Researcher: The target is the CXXX repeat peptide modification system protein from Clostridium botulinum, and the binder is a nanobody.

Target sequence: MEVENLDNLIITESERNKLEEIIEKIASLKNIYNMVKDNSSAIEFNINIESLENEIKEEQASYNEWWDDIYIKYNLDINEKYILMFEECTLKKQKCS

Starting nanobody: QVQLVESGGGLVQAGGSLRLSCAASGISISTYLLAWYRQDPGKQRALVARISSSGLTNYDDSVKGRFTISRDNAKNTVHLQMNSLKPEDTAVYYCNALSRGLGDDYWGQGTQVTVSS

Structure prediction before any mutation:
């Protein structure tokens, strides 16, 4: 009758792929940022740090929006934290500590 | 500095309508997950409706088809249109704004809705 215990909720591959793209872009941008901050003489002249910071901020907002949309679509409890198991396309509740 | 201020509550007869408004200051709501909660005496606040920054919504089953949440990012407001009100809808209603990226969880003071039979 009722669906109980949604610990292994499956999302679509399209949804999984979208988060993977966001995470990969954030990681790439942060790698560039760290190189510029650590090796200014080699890179500083060709990279606008402020623009890079704004791109990171925008992708982080996309990350947060992705999760908000998932919580709404799958009617998840806002007081529960979930993680995505990428290979399985499943959401699992995350224990504190 | 951040404030959420609810308005539009009051006394209404069963079958009537109310429109709750929540005006935000000190933040831009454009990236926030916005929600309306209700609280009955002696109970925890319960989700009534929520709306994401992209405009996706969901509702508690008891209010589907009767209530509509909406957001106006330009006016920095969120609304709850409450139609076909029932005495069971009587509660204090709270506006909530949540940001995962900033770690913010803001609440308004609440507005009383009372539905008489």
């Amino acid at each position: 009758m009722e669906v109980e215990n949604l610990d292994n909720l499956i999302i679509t591959e399209s949804e999984r792929n979208k988060l993977e793209e966001i995470i990969e872009k954030i990681a790439s941008l942060k790698n560039i940022y760290n190189m510029v901050k650590d090796n200014s003489s080699a890179i500083e002249f060709n990279i606008n740090i402020e623009s890079l910071e704004n791109e990171i901020k925008e992708e982080q907002a996309s990350y947060n929006e992705w999760w908000d949309d998932i919580y709404i679509k799958y009617n998840l409890d806002i007081n529960e934290k979930y993680i995505l198991m990428f290979e399985e396309c499943t959401l699992k509740k995350q224990k504190c500590s | 500095q951040v404030q959420l201020v609810e308005s539009g509550g009051g006394l209404v007869q069963a079958g009537g309508s109310l429109r709750l408004s929540c005006a935000a200051s000190g933040i831009s709501i454009s990236t926030y997950l916005l929600a309306w909660y209700r609280q009955d005496p002696g109970k925890q606040r319960a989700l009534v409706a929520r709306i994401s920054s992209s405009g996706l919504t969901n509702y508690d089953d008891s209010v589907k088809g009767r209530f509509t949440i909406s957001r106006d990012n330009a006016k920095n407001t969120v609304h709850l249109q409450m139609n076909s009100l029932k005495p069971e809808d009587t509660a204090v209603y709270y506006c909530n704004a949540l940001s995962r990226g900033l770690g913010d969880d803001y609440w308004g003071q609440g507005t009383q809705v009372t539905v008489s039979s």

How does this design sit on the target?

Modeller: All structures and binding outcomes here are computed, and none comes from an experiment. Numbering runs sequentially along each chain, without an antibody scheme.

The nanobody lies against a largely helical stretch of the target. In its CDR2, S52 and S54 hydrogen-bond to target D69, and S53 to E65. Binder L33, R50, L56 and N58 surround target I72, with R50 and N58 also bonding to the target's backbone. In CDR3, L98 rests on target I78, while R100 forms a salt bridge with D68 and lies along N64, W67 and Y71.

Researcher: With that design as the incumbent, what does the binder mutation S53T do?

Modeller: Predicted affinity decreases sharply. Serine hydrogen-bonds to target E65, but the threonine candidate has no reliable pose. Threonine keeps the hydroxyl, so its extra methyl may crowd the site or strain the loop.

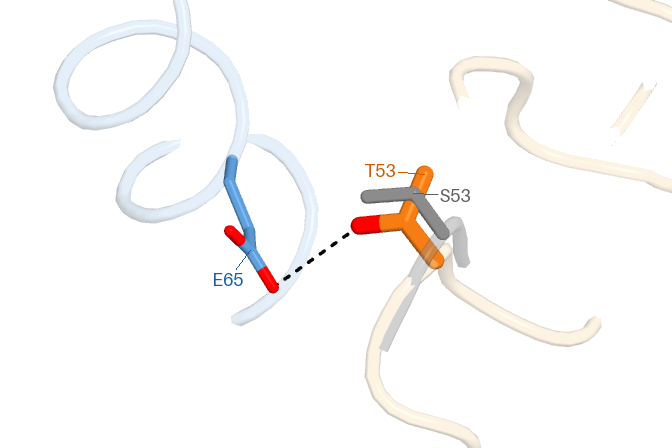
S53T beside target E65, with the old side chain gray, the new one orange and the target's residues blue. These views use one predicted model apiece and draw its polar contacts as dashes; the text goes by what most predictions agree on, which may be fewer bonds.

Researcher: What about L33H in CDR1?

Modeller: It ranks far lower. Leucine sits against target D68 and I72, and with histidine the binder cannot be placed with confidence. A rigid, polar ring is probably a poor partner for the hydrocarbon side chain of I72.

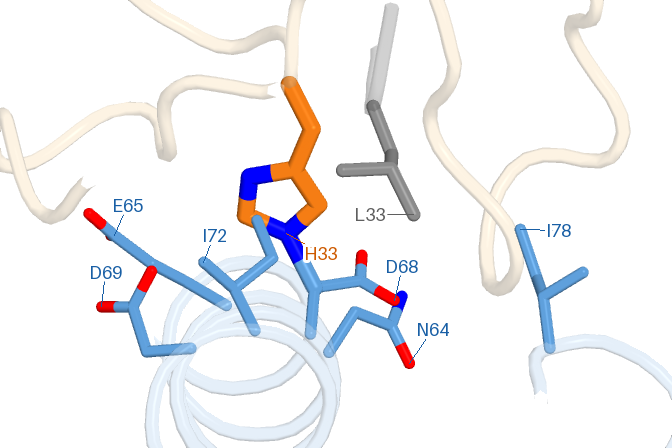
L33H with target N64, E65, D68, D69, I72 and I78.

Researcher: And S52K/R100H/G101E together?

Modeller: This candidate also ranks far lower, leaving the starting design as the incumbent. No dependable pose emerges. The mutations replace the serine that bonds to target D69 and the arginine that pairs with D68, and add a negative charge near an acidic helix. Any of these could hurt, and their effects cannot be separated.

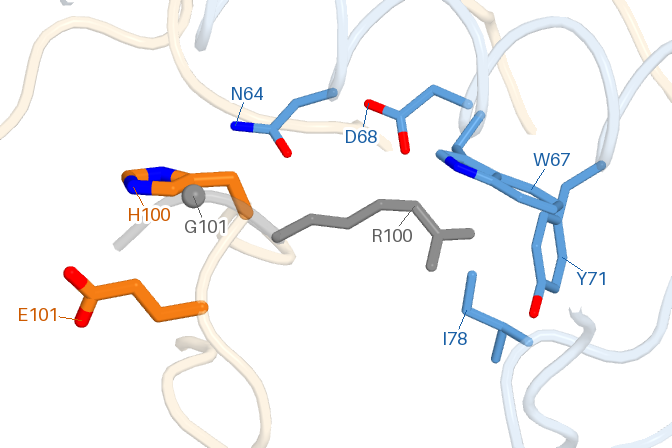
R100H and G101E laid onto the earlier design's pose, with target N64, W67, D68, Y71 and I78.

Researcher: How does S54N fare?

Modeller: Predicted affinity increases, and this becomes the incumbent. The asparagine amide maintains the hydrogen bond to target D69. However, position 54 no longer rests against target E65, and binder S53 loses its bond to that residue. The contacts do not explain the gain.

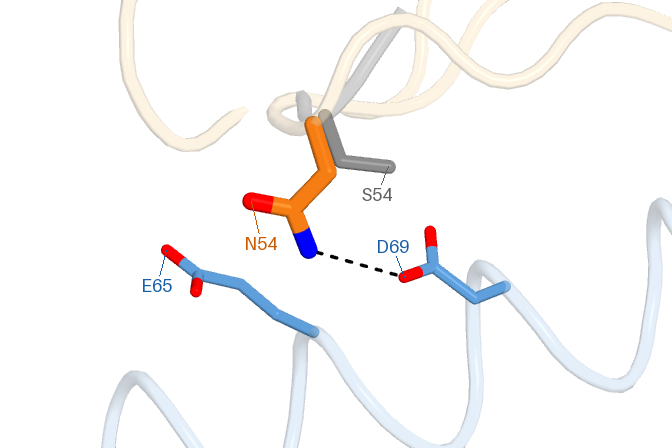
S54N beside target E65 and D69.

Researcher: On that background, what happens with R50I?

Modeller: There is a large decrease in predicted affinity, so R50 stays. Isoleucine still touches target I72, but cannot donate the hydrogen bonds that arginine makes to the backbone of Y71 and L76. Binder N58 also loses its packing against I72 and its bond to N75, and binder R100 comes away from N64. Arginine's long reach and polar tip seem to anchor the end of the helix in a way that hydrophobic contact cannot.

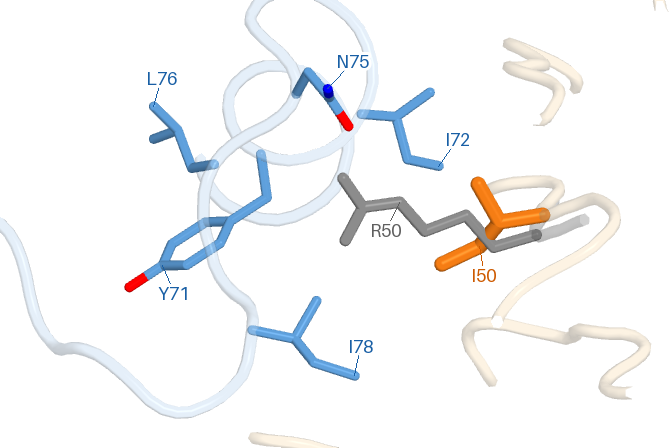
R50I with target Y71, I72, N75, L76 and I78.

Researcher: What does T57S/S99Y/G101L give?

Modeller: It ranks higher, and all three mutations pass into the incumbent. Where glycine only grazed target N64, L101 lies against Q60, Y63 and N64 and makes a backbone hydrogen bond to N64. Y99 also leans on N64, whereas serine had no lasting contact. Position 57 just brushes target I72 either way, and binder R100 gives up its packing against N64 and W67.

The larger CDR3 side chains plausibly help by covering more of the helix, though no single mutation can take the credit.

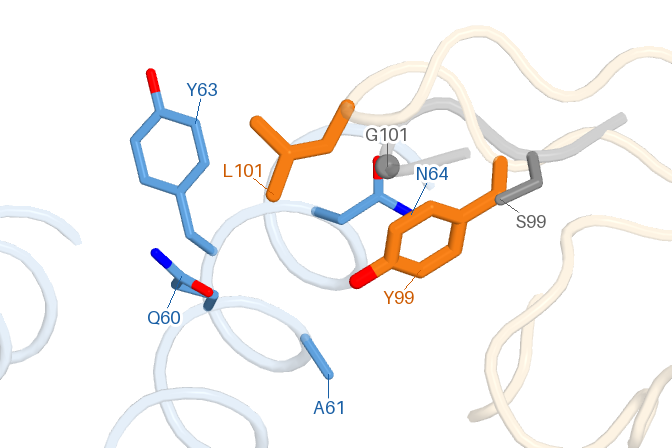
G101L and S99Y with target Q60, A61, Y63 and N64.

Researcher: What if N54S now puts the original serine back?

Modeller: Predicted affinity increases, so the incumbent takes the serine. It keeps the hydrogen bond to target D69, settles against E65 and adds a backbone hydrogen bond there, while binder L33 loses touch with I72. The closer fit to E65 may help. Yet asparagine ranked higher before T57S/S99Y/G101L, so the preference appears to depend on the rest of the binder.

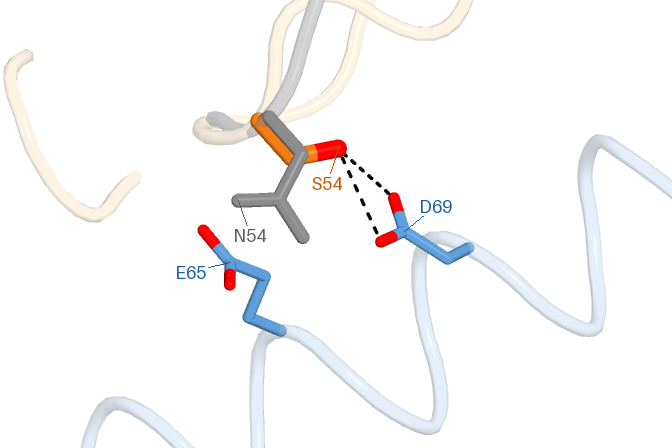
N54S beside target E65 and D69.

Researcher: How does N58G compare?

Modeller: It ranks about level, and the incumbent keeps N58. Asparagine contacts target I72 and hydrogen-bonds to its backbone and to N75, whereas glycine hardly reaches I72. Those bonds may be worth little overall, since polar groups must give up bonds to water to form them.

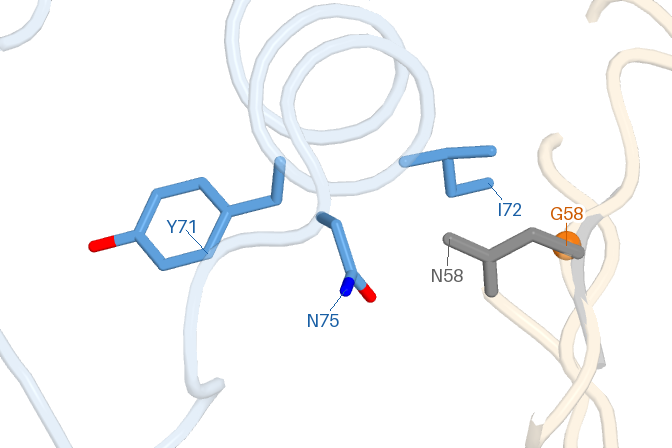
N58G with target Y71, I72 and N75.

Researcher: And R50S/S52Q/L56Y, all in CDR2?

Modeller: Predicted affinity decreases steeply, and the candidate has no trustworthy pose. Serine is presumably too short to reach the target backbone as R50 does, while glutamine and tyrosine add bulk where S52 and L56 fit against target D69. Losing the arginine could be enough, given R50I, but this candidate does not isolate it.

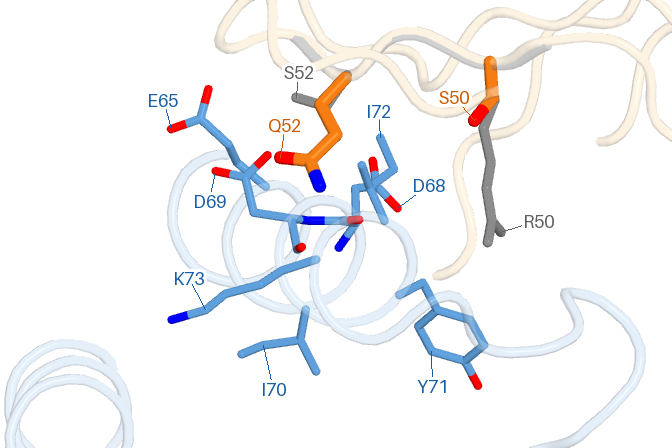
R50S and S52Q laid onto the earlier design's pose, with target E65 and D68 through K73.

Researcher: Over in CDR3, what comes of Y99H/L101F/L102S?

Modeller: It ranks lower and is dropped. H99 only skims target N64, where tyrosine rested against it. F101 holds on to Y63 and N64, including the backbone bond, but loses Q60. Position 102 has no persistent contact before or after. Binder T31 gains a backbone hydrogen bond to N64, and R100 regains target W67. Thinner coverage around Q60 and N64 may outweigh those gains, or S102 may alter the loop indirectly.

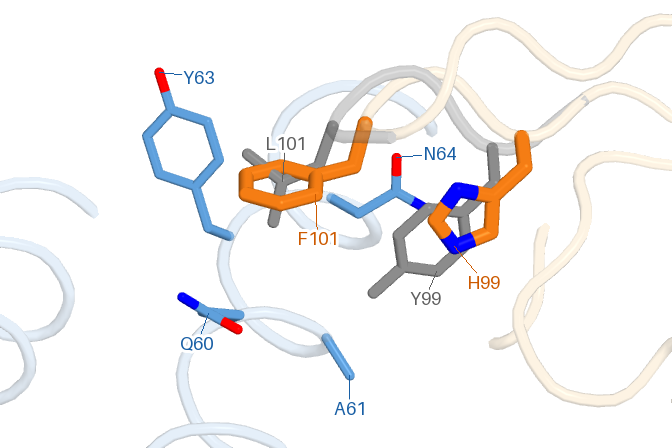
L101F and Y99H with target Q60, A61, Y63 and N64.

Researcher: Suppose the combination is S52T/Y99H/L101F.

Modeller: That ranks far lower than the incumbent. H99 and F101 preserve their predecessors' contacts, and binder T31 again bonds to target N64. T52 keeps the hydrogen bond to target D69 and also presses against D68, D69 and I72. But binder R50 loses its bonds to the backbone of Y71 and L76, as does N58 with the backbone of I72.

Since the previous candidate shares Y99H/L101F and suffers less, suspicion falls on S52T. Its methyl may wedge CDR2 away from the helix end, adding local contact at the expense of the neighbouring bonds.

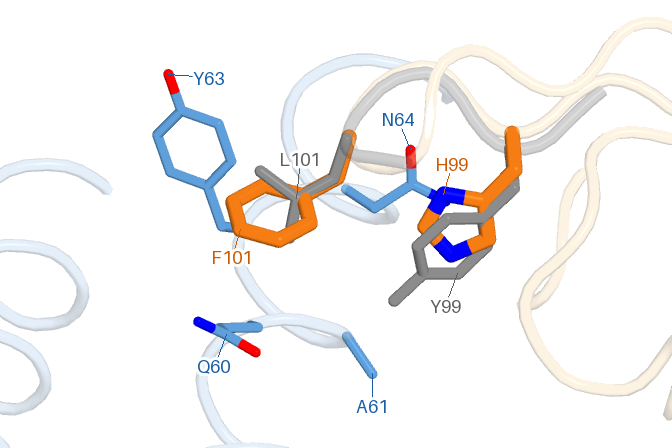
The L101F and Y99H mutations of this candidate, beside target Q60, A61, Y63 and N64.

Researcher: What is the effect of D104L?

Modeller: Predicted affinity is essentially unchanged, so D104 stays. Neither side chain makes sustained contact with the target, although binder L33 recovers its contact with I72. Removing a negative charge might seem useful against an acidic target, but this one is probably too distant to matter.

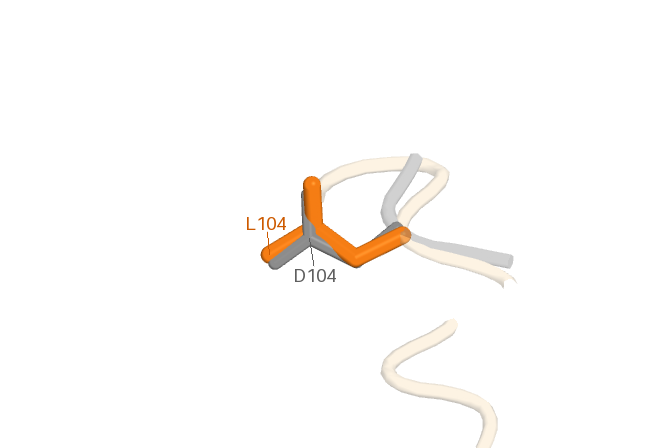
D104L, with no target residue close enough to be drawn.

Researcher: And Y99N?

Modeller: It roughly ties with the incumbent, which keeps Y99. Asparagine hydrogen-bonds to target N64 in place of the ring's packing. Meanwhile binder R100 loses a backbone hydrogen bond to N64, and L101 loses target Y63. The gain and losses may cancel, and an aromatic ring does not appear essential here.

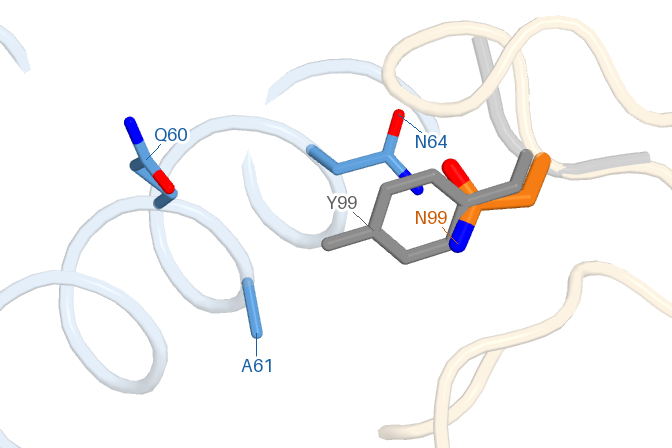
Y99N with target Q60, A61 and N64.

Researcher: What does L101F do by itself?

Modeller: Predicted affinity holds about steady, and leucine is retained. Phenylalanine covers the same target residues, Q60, Y63 and N64, with the same backbone bond. Either hydrophobic side chain seems to serve. The decreases in the candidates containing L101F therefore more likely come from its companion mutations, or from the combinations.

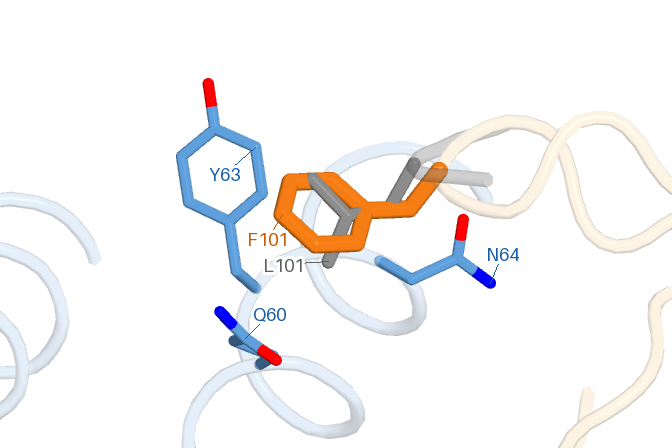
L101F with target Q60, Y63 and N64.

Researcher: How about S53G?

Modeller: The ranking is much the same, so S53 remains. Glycine loses the hydrogen bond to target E65, and binder S54 loses its backbone bond there too. Elsewhere, binder T31 meets target A61 and L33 meets I72. The hydroxyl at 53 thus looks dispensable, which supports reading S53T as a problem of bulk or branching.

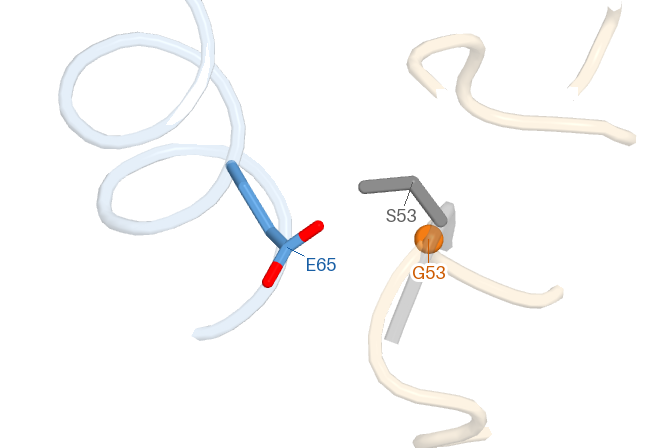
S53G beside target E65.

Researcher: What happens with S52R/L56V/Y99R?

Modeller: Predicted affinity decreases greatly, and no convincing pose is found. The mutations replace residues that contact target D69, I72 and N64. Arginines might seem suited to an acidic surface, but there may be no room for one at 52. Every candidate that enlarges S52 ranks far lower, although each also carries other mutations.

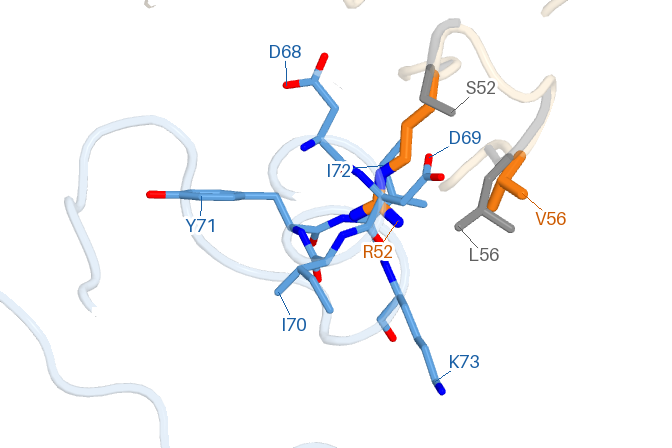
S52R and L56V laid onto the earlier design's pose, with target D68 through K73.

Researcher: Which design is best overall?

Modeller: The one carrying T57S/S99Y/G101L, with position 54 back at serine. It ranks far higher than the start, and its interface is predicted with confidence.

Final sequence: QVQLVESGGGLVQAGGSLRLSCAASGISISTYLLAWYRQDPGKQRALVARISSSGLSNYDDSVKGRFTISRDNAKNTVHLQMNSLKPEDTAVYYCNALYRLLGDDYWGQGTQVTVSS

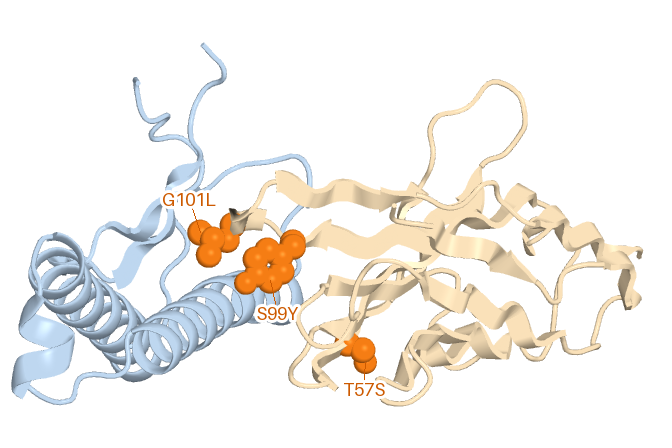
The whole final complex, with the target pale blue, the binder pale orange and the side chains that differ from the start as orange spheres.

Researcher: So what does this target want from a binder?

Modeller: Around target I72, the predictions favor arginine at binder position 50, bonding to the backbone of Y71 and L76, and leucine over histidine at 33. Facing the acidic E65 and D69, they favor compact residues: serine at 52, serine or glycine at 53, and a small hydrogen-bond donor at 54, serine in the final setting.

Towards target Q60, Y63 and N64, they favor a CDR3 that covers the helix, with leucine or phenylalanine at 101 and tyrosine or asparagine at 99. The best design also keeps binder R100 paired with D68, L56 against D69 and I72, and L98 against I78, though their separate worth is untested. Positions 58 and 104 each tolerate the substitution tried.

The predictions argue against trading R50 for a shorter hydrophobic residue, placing threonine at 53 and, less certainly, enlarging 52, even with a charge that complements the target.